Side-chain changes in a minibinder against a Cro/C1-type HTH domain

The target was a Cro/C1-type HTH DNA-binding domain-containing protein, or possibly one domain of it: MDKYKINEYLYRLNVVEYSAARKIIPKVLDISLNTFHNYRNIKIDSETDIPYGIIRKLEILFDVKRGDLENFQLKGKDLKTLIYSEKGK

The starting design was a 94-residue minibinder: MKGLILNIHVEKTKDGIIKATADVYDPKDPSDEPIGYVGLQIDTKTGEYTLIKTNLSVEEFLDVLEEVLETIREELGVTVEMDEDYNVVSVEIN

Structure prediction before any mutation:
Amino acid sequence: MDKYKINEYLYRLNVVEYSAARKIIPKVLDISLNTFHNYRNIKIDSETDIPYGIIRKLEILFDVKRGDLENFQLKGKDLKTLIYSEKGK
Amino acid sequence: MKGLILNIHVEKTKDGIIKATADVYDPKDPSDEPIGYVGLQIDTKTGEYTLIKTNLSVEEFLDVLEEVLETIREELGVTVEMDEDYNVVSVEIN
């Protein structure tokens, strides 16, 4: 399973659109085709992440909401909860 | 095929569209340019199709196309026949 839904959105394109996207997306992101290929194929269990700025641009390019490209969930408590859990007895 | 790496994706939509994309890499030249591509899309209801080839020699294209057609047959149960000019002449769904 991929860590980011990039392939999922790419494969919704028809074959003409896909051909164009392969060239347009790396250019807009200012990355190589090989770097883009590596980002597409990061697996869910990998410690590797896509740089946040790149993710934001991809969200715009795919016209999706913030967080929609993530196939993972981050779990944790907000900072104030953590602070007062330690103090607020 | 001369050691090219292929990333092939095939699917058949609910509307009867067969889509295949093949990204082609040369492991001995891992540069970003050029990366080859073959795209094949077939509307099984109308017989319309699109075949795209970019950045491949004729020999590379033929090798990749053969792998694409085999992948469609193996994964989707669909046999696509082409003539000598690479026009789709039949689509058989098993």
């Amino acid at each position: 399973m991929d860590k980011y839904k990039i392939n999922e959105y790419l494969y919704r394109l028809n074959v003409v659109e896909y051909s164009a996207a392969r060239k347009i997306i790396p250019k807009v992101l200012d990355i190589s085709l090989n770097t883009f290929h590596n980002y597409r194929n990061i697996k869910i269990d990998s410690e590797t992440d896509i740089p946040y700025g790149i993710i934001r641009k991809l969200e715009i390019l795919f016209d999706v909401k913030r967080g929609d490209l993530e196939n993972f969930q981050l779990k944790g408590k907000d900072l104030k909860t953590l602070i007062y859990s330690e103090k607020g007895k | 095929m001369k050691g090219l790496i292929l990333n092939i994706h095939v699917e058949k939509t609910k509307d009867g569209i067969i889509k295949a994309t093949a990204d082609v890499y040369d492991p001995k030249d891992p540069s970003d340019e050029p990366i080859g591509y073959v795209g094949l899309q077939i509307d099984t209801k109308t017989g319309e199709y699109t075949l795209i080839k970019t950045n491949l020699s004729v020999e590379e294209f033929l090798d990749v196309l053969e792998e694409v057609l085999e992948t469609i047959r193996e994964e989707l149960g669909v046999t696509v026949e082409m003539d000598e000019d690479y026009n789709v002449v039949s689509v058989e769904i098993n």

The site was mostly helical. It offered nonpolar surface at Y11, V15, V16, Y18 and L33, positive charge at R22, K23 and R40, and polar groups at S19, N34, H37, N38 and N41. The binder faced it with four strands and the loop between strands 2 and 3. All structures here were predicted, and the binding outcomes were computed from them, not measured. Each variant was made from the best design so far, called the reference.

1. Once E to I at position 11 was made, the predicted interaction with the target was undermined. On strand 1, the glutamate had only grazed target Y11. Isoleucine packed against that ring, but binder D23 lost its salt bridge to target R40, which may have cost more than the packing returned.

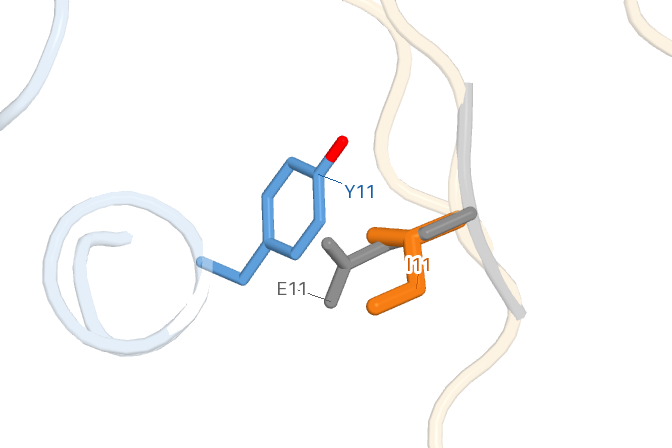
E to I at position 11 beside target Y11, with the old binder laid onto the new pose, the old side chain gray, the new one orange and target residues blue. Only one of the repeated predictions is pictured each time, with dashes for its possible hydrogen bonds; some don't hold up in repeat predictions, and the text doesn't count them.

2. K to R at position 19 gave what was likely a poorer binder than the reference, as modelled. The strand 2 lysine had hydrogen-bonded to the backbone of target Y11 and L13, whereas arginine only skimmed target residues 11 to 14. The charge was unchanged, so the bulkier guanidinium group may have been hard to accommodate.

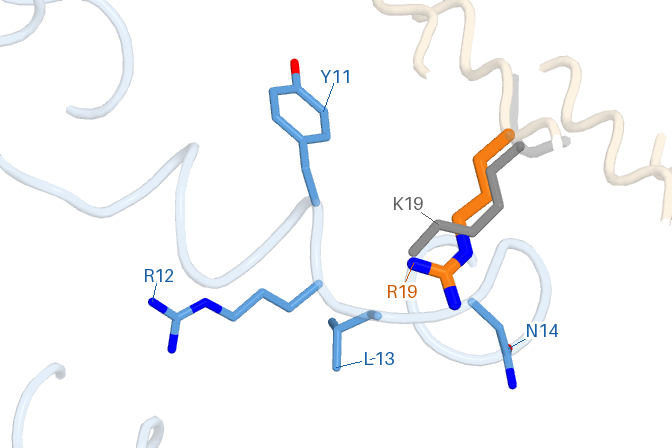
K to R at position 19, with target Y11, R12, L13 and N14.

3. Relative to the reference, K to E at position 28 greatly weakened the predicted association. This loop lysine had made no lasting contact with the target, yet the variant could not be placed with confidence. The contacts did not explain why reversing the charge mattered so much.

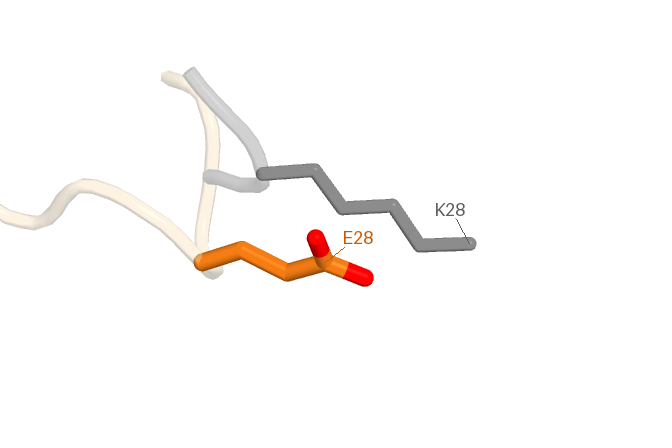
K to E at position 28, laid onto the earlier design's pose, with no target residue close enough to draw.

4. With D to N at position 32, the modelled interaction suffered. The loop aspartate had rested against target S32, L33 and N34 and hydrogen-bonded to the backbone of the last, while asparagine kept only a faint touch on target N34. The two side chains are similar in size, so the carboxylate may have helped seat the loop.

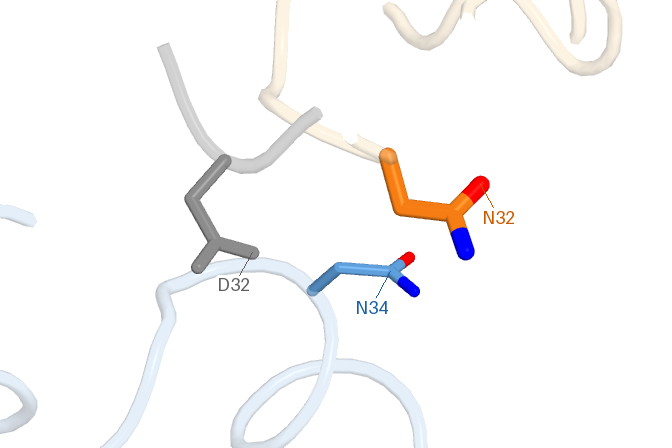
D to N at position 32 near target N34, with the old binder laid onto the new pose.

5. E to L at position 11 was predicted to make a far poorer binder. No reliable pose emerged, although the glutamate had hardly touched target Y11. Two aliphatic replacements had now done worse, suggesting that this position preferred a charged or polar residue for reasons beyond direct contact.

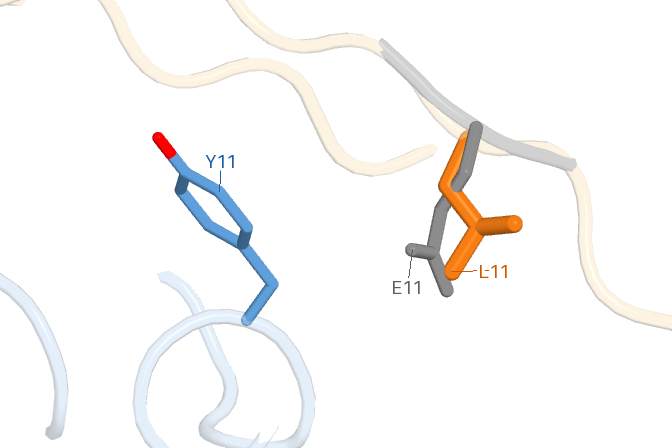
E to L at position 11 near target Y11, laid onto the earlier design's pose.

6. Compared with the reference, Y to W at position 37 sharply weakened the computed association. From strand 3, tyrosine had packed against target Y18, S19 and R22 and hydrogen-bonded to the backbone of target V15. Tryptophan left the pose uncertain, probably because its wider ring, lacking the hydroxyl, could not reproduce that fit.

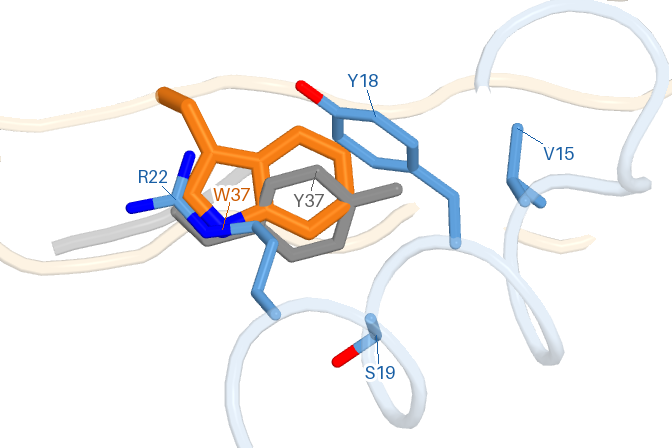
Y to W at position 37, with target V15, Y18, S19 and R22.

7. Once I to W at position 35 was made, the predicted interaction was badly undermined. The loop isoleucine had leaned on target L33 while its backbone hydrogen-bonded to target R22. The variant had no dependable placement, and the indole may simply have been too large for this space.

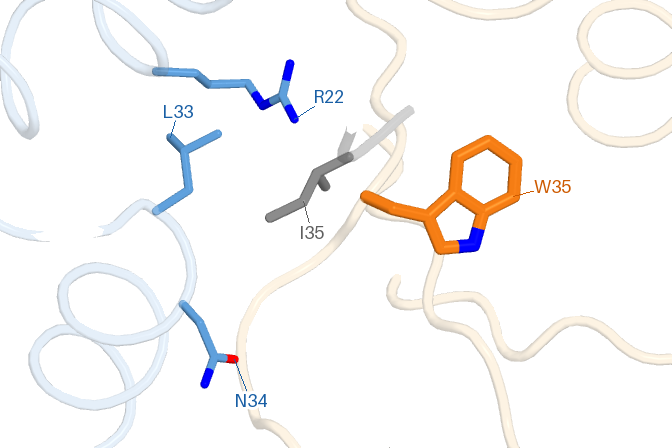
I to W at position 35, laid onto the earlier design's pose, with target R22, L33 and N34.

8. N to Q at position 7 produced a binder expected to be better than the reference. The strand 1 asparagine had scarcely reached target Y11 and H37. Glutamine hydrogen-bonded to both and to target N41, and also packed against the histidine. One extra methylene apparently brought the same amide within reach of its partners. This variant became the reference.

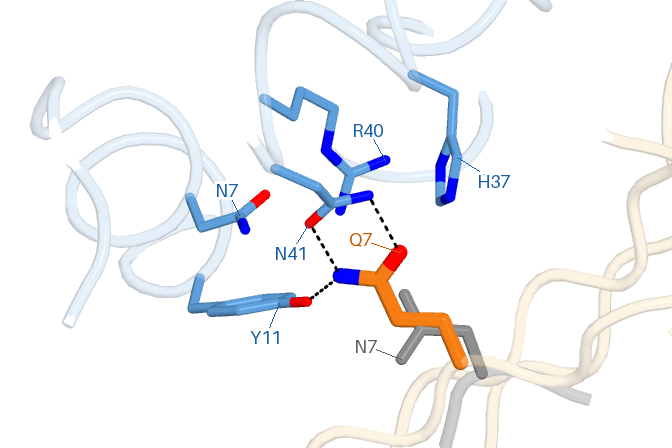
N to Q at binder position 7, with target N7, Y11, H37, R40 and N41.

9. Relative to that new reference, T to E at position 54 strengthened the predicted association. On strand 4, threonine had only brushed target S19. Glutamate hydrogen-bonded to it and formed a salt bridge with target K23, so a longer, acidic side chain seemed to suit this basic patch. Binder K19 also gained packing against target N14 and V15, as did binder D23 against target H37. The change was carried forward.

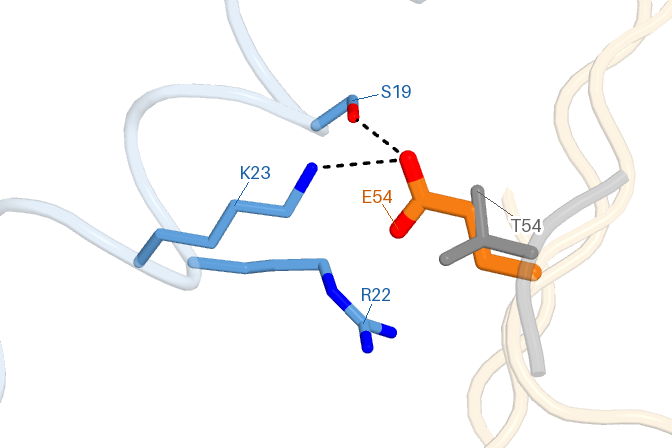
T to E at position 54, with target S19, R22 and K23.

10. After S to N at position 31, the modelled interaction was about as strong as before. The loop serine's slight contacts with target S32 and N34 disappeared. Binder D32 gained a hydrogen bond to the backbone of target L33, while the backbone of binder P27 lost one to target N38, perhaps an even trade. The reference stayed as it was.

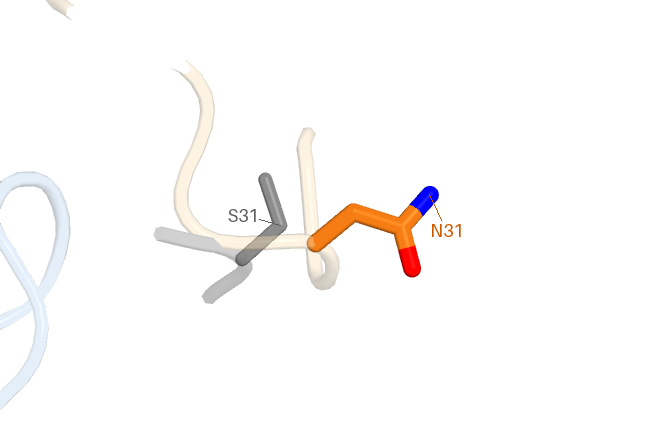
S to N at position 31, with no target residue near enough to show.

11. G to K at position 39 gave a much poorer binder in the prediction. The strand 3 glycine had just touched target V15, and with lysine there was no trustworthy pose. The sheet probably lay too close to the target here to admit a long side chain.

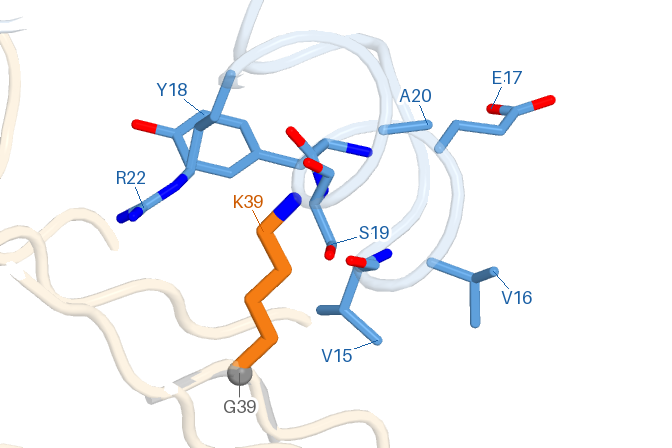
G to K at position 39, laid onto the earlier design's pose, with target V15 through A20 and R22.

12. Against the reference, I to S at position 35 strengthened the computed association. Isoleucine had been packing against target L33 and N34. Serine kept the first of these contacts and the backbone hydrogen bond to target R22, and added side-chain hydrogen bonds to target R22 and H37. Where tryptophan had fared badly, a small polar residue appeared to fit well. This variant became the reference.

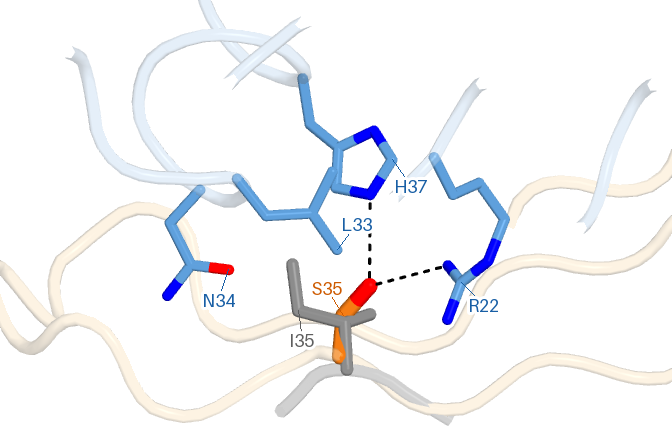
I to S at position 35, with target R22, L33, N34 and H37.

13. Once P to R at position 30 was made, the predicted interaction was essentially preserved. Proline had lightly touched target S32, and arginine found no steady partner, so this part of the loop seemed to contribute little. The change was not kept.

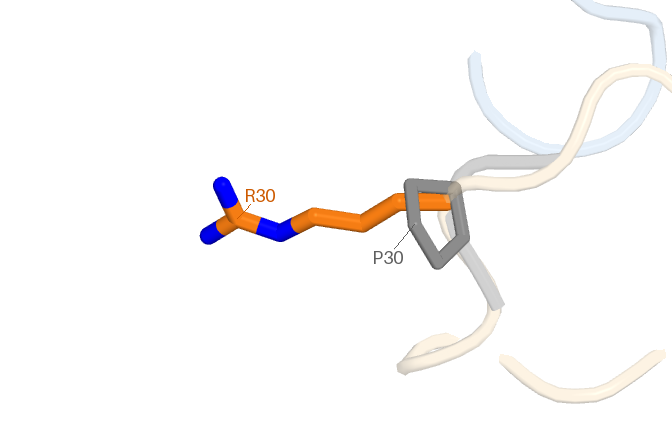
P to R at position 30, with no target residue within drawing range.

14. E to S at position 54 was computed to make a far poorer binder. In the reference, glutamate hydrogen-bonded to target S19 and formed salt bridges with both target R22 and K23. With serine, the binder could not be reliably positioned. Lost charge and reach were plausible causes, though probably not the whole story, since the earlier designs with threonine had held a pose.

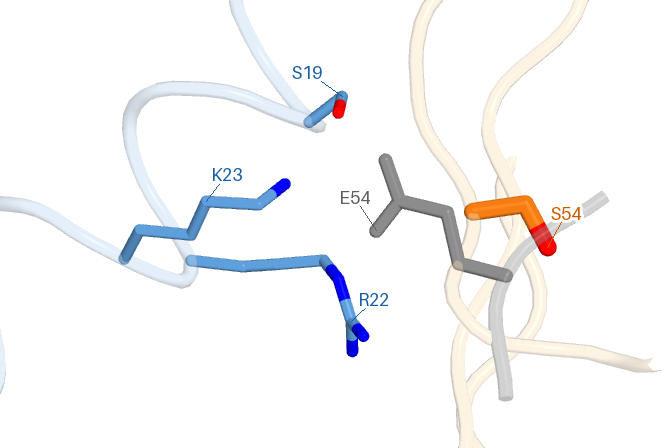
E to S at position 54, laid onto the earlier design's pose, with target S19, R22 and K23.

15. Relative to the reference, Q to G at position 41 did not appreciably alter the predicted association. The strand 3 glutamine had packed against target V15 and hydrogen-bonded to its backbone, whereas glycine made only glancing contact. Those interactions were apparently dispensable, although the reference kept its glutamine.

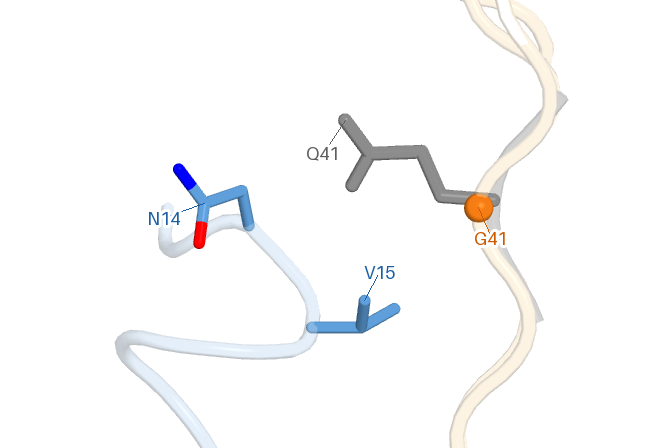
Q to G at position 41, with target N14 and V15.

16. With P to W at position 34, the modelled interaction stayed level with the reference. The loop proline had no stable contact, and tryptophan merely brushed target L33. Binder D32 gained packing against target S32 and hydrogen bonds to target S32 and N34, but hydrogen bonds from binder Y25 to target N41 and from the binder P27 backbone to target N38 were lost. These shifts may have cancelled, and the change was set aside.

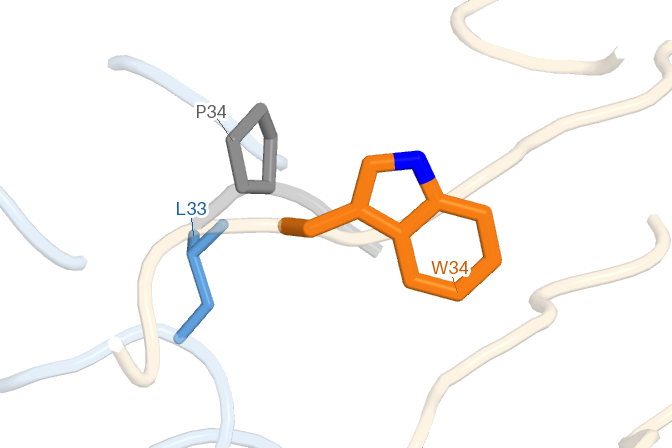
P to W at position 34 beside target L33.

17. I to W at position 52 yielded a binder predicted to be poorer than the reference. On strand 4, isoleucine had packed against target V15 and V16. Tryptophan packed against target V16 and S19 instead and hydrogen-bonded to the serine. The binder backbone gained a hydrogen bond from G36 to target R22 and lost the one from P27 to target N38. A compact aliphatic group probably matched the two valines better.

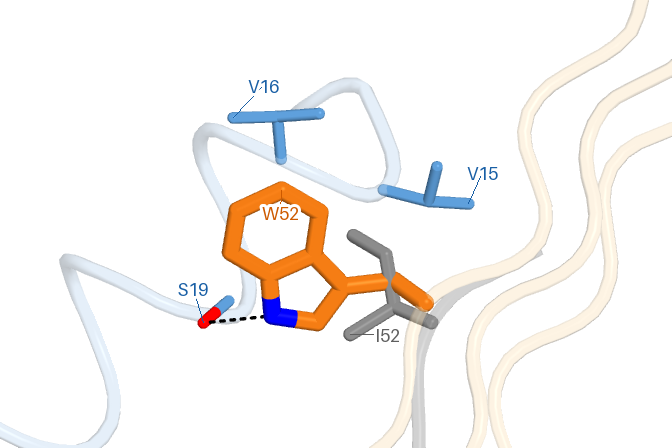
I to W at position 52, with target V15, V16 and S19.

18. Compared with the reference, P to L at position 34 left the computed association about the same. Neither residue held a steady contact. Binder S35 lost its side-chain hydrogen bonds to target R22 and H37, while binder D32 gained packing against target S32 and L33 and a hydrogen bond to the latter's backbone. Either these gains compensated, or serine's small size mattered more than its bonds. Proline was retained.

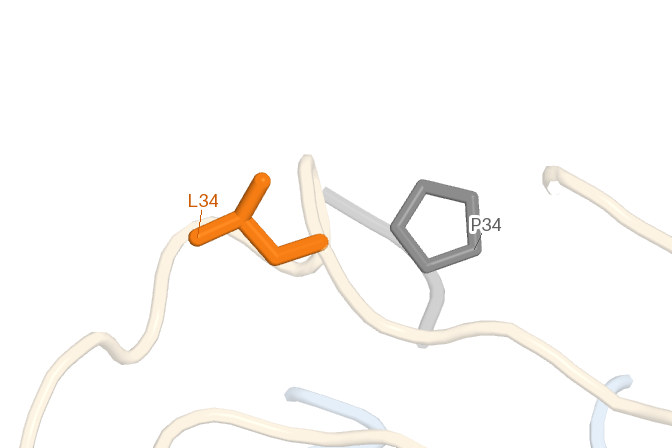
P to L at position 34, with the old binder laid onto the new pose and no target residue close enough to draw.

19. Once K to G at position 19 was made, the predicted interaction was largely preserved. Lysine had hydrogen-bonded to the backbone of target Y11 and L13 and packed against target N14 and V15, and glycine kept none of this. Arginine's earlier penalty therefore more likely came from its own fit than from the loss of lysine's contacts. The reference was unchanged.

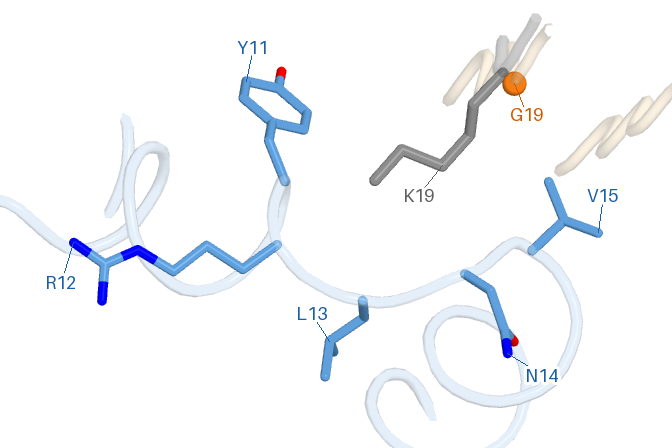
K to G at position 19, with target Y11, R12, L13, N14 and V15.

The best design combined N to Q at position 7, T to E at position 54 and I to S at position 35. It had a confidently modelled interface and was predicted to bind far better than the start.

Its sequence was: MKGLILQIHVEKTKDGIIKATADVYDPKDPSDEPSGYVGLQIDTKTGEYTLIKENLSVEEFLDVLEEVLETIREELGVTVEMDEDYNVVSVEIN

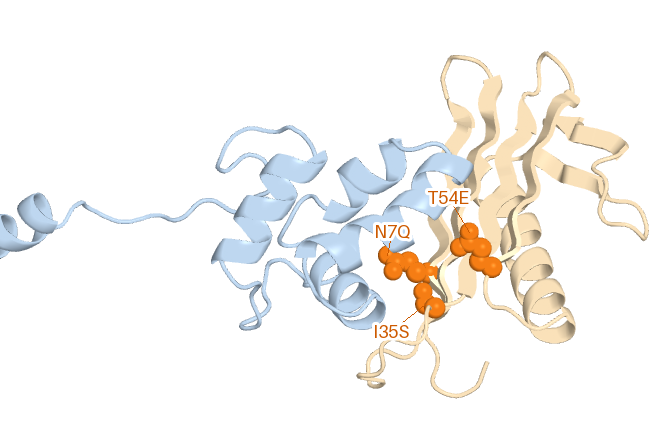
The whole final complex, with the target pale blue, the binder pale orange and the side chains that differ from the start as orange spheres.

For this target, the predictions favored polar side chains of suitable length around a patch of aromatic and aliphatic packing. On the binder, that meant glutamine at 7 to reach target Y11 and N41, glutamate at 54 to meet target S19, R22 and K23, and a small polar serine at 35 beside target R22 and H37. They also favored keeping binder Y37 against target Y18, S19 and R22, and binder I52 against target V15 and V16. Binder D23 paired with target R22 and R40, and binder H9, T21, Y25 and T50 added packing, but none of these was varied.

The predictions disfavored tryptophan at binder positions 35, 37 and 52, lysine in place of glycine at 39, arginine at 19 and aliphatic residues at 11. They also went against removing the acid at 32 or 54 and reversing the charge at 28. The changes tried at 30, 31 and 34 made little difference, as did glycine at 19 or 41, so a contact seen in the model was not always one that the predicted binding depended on.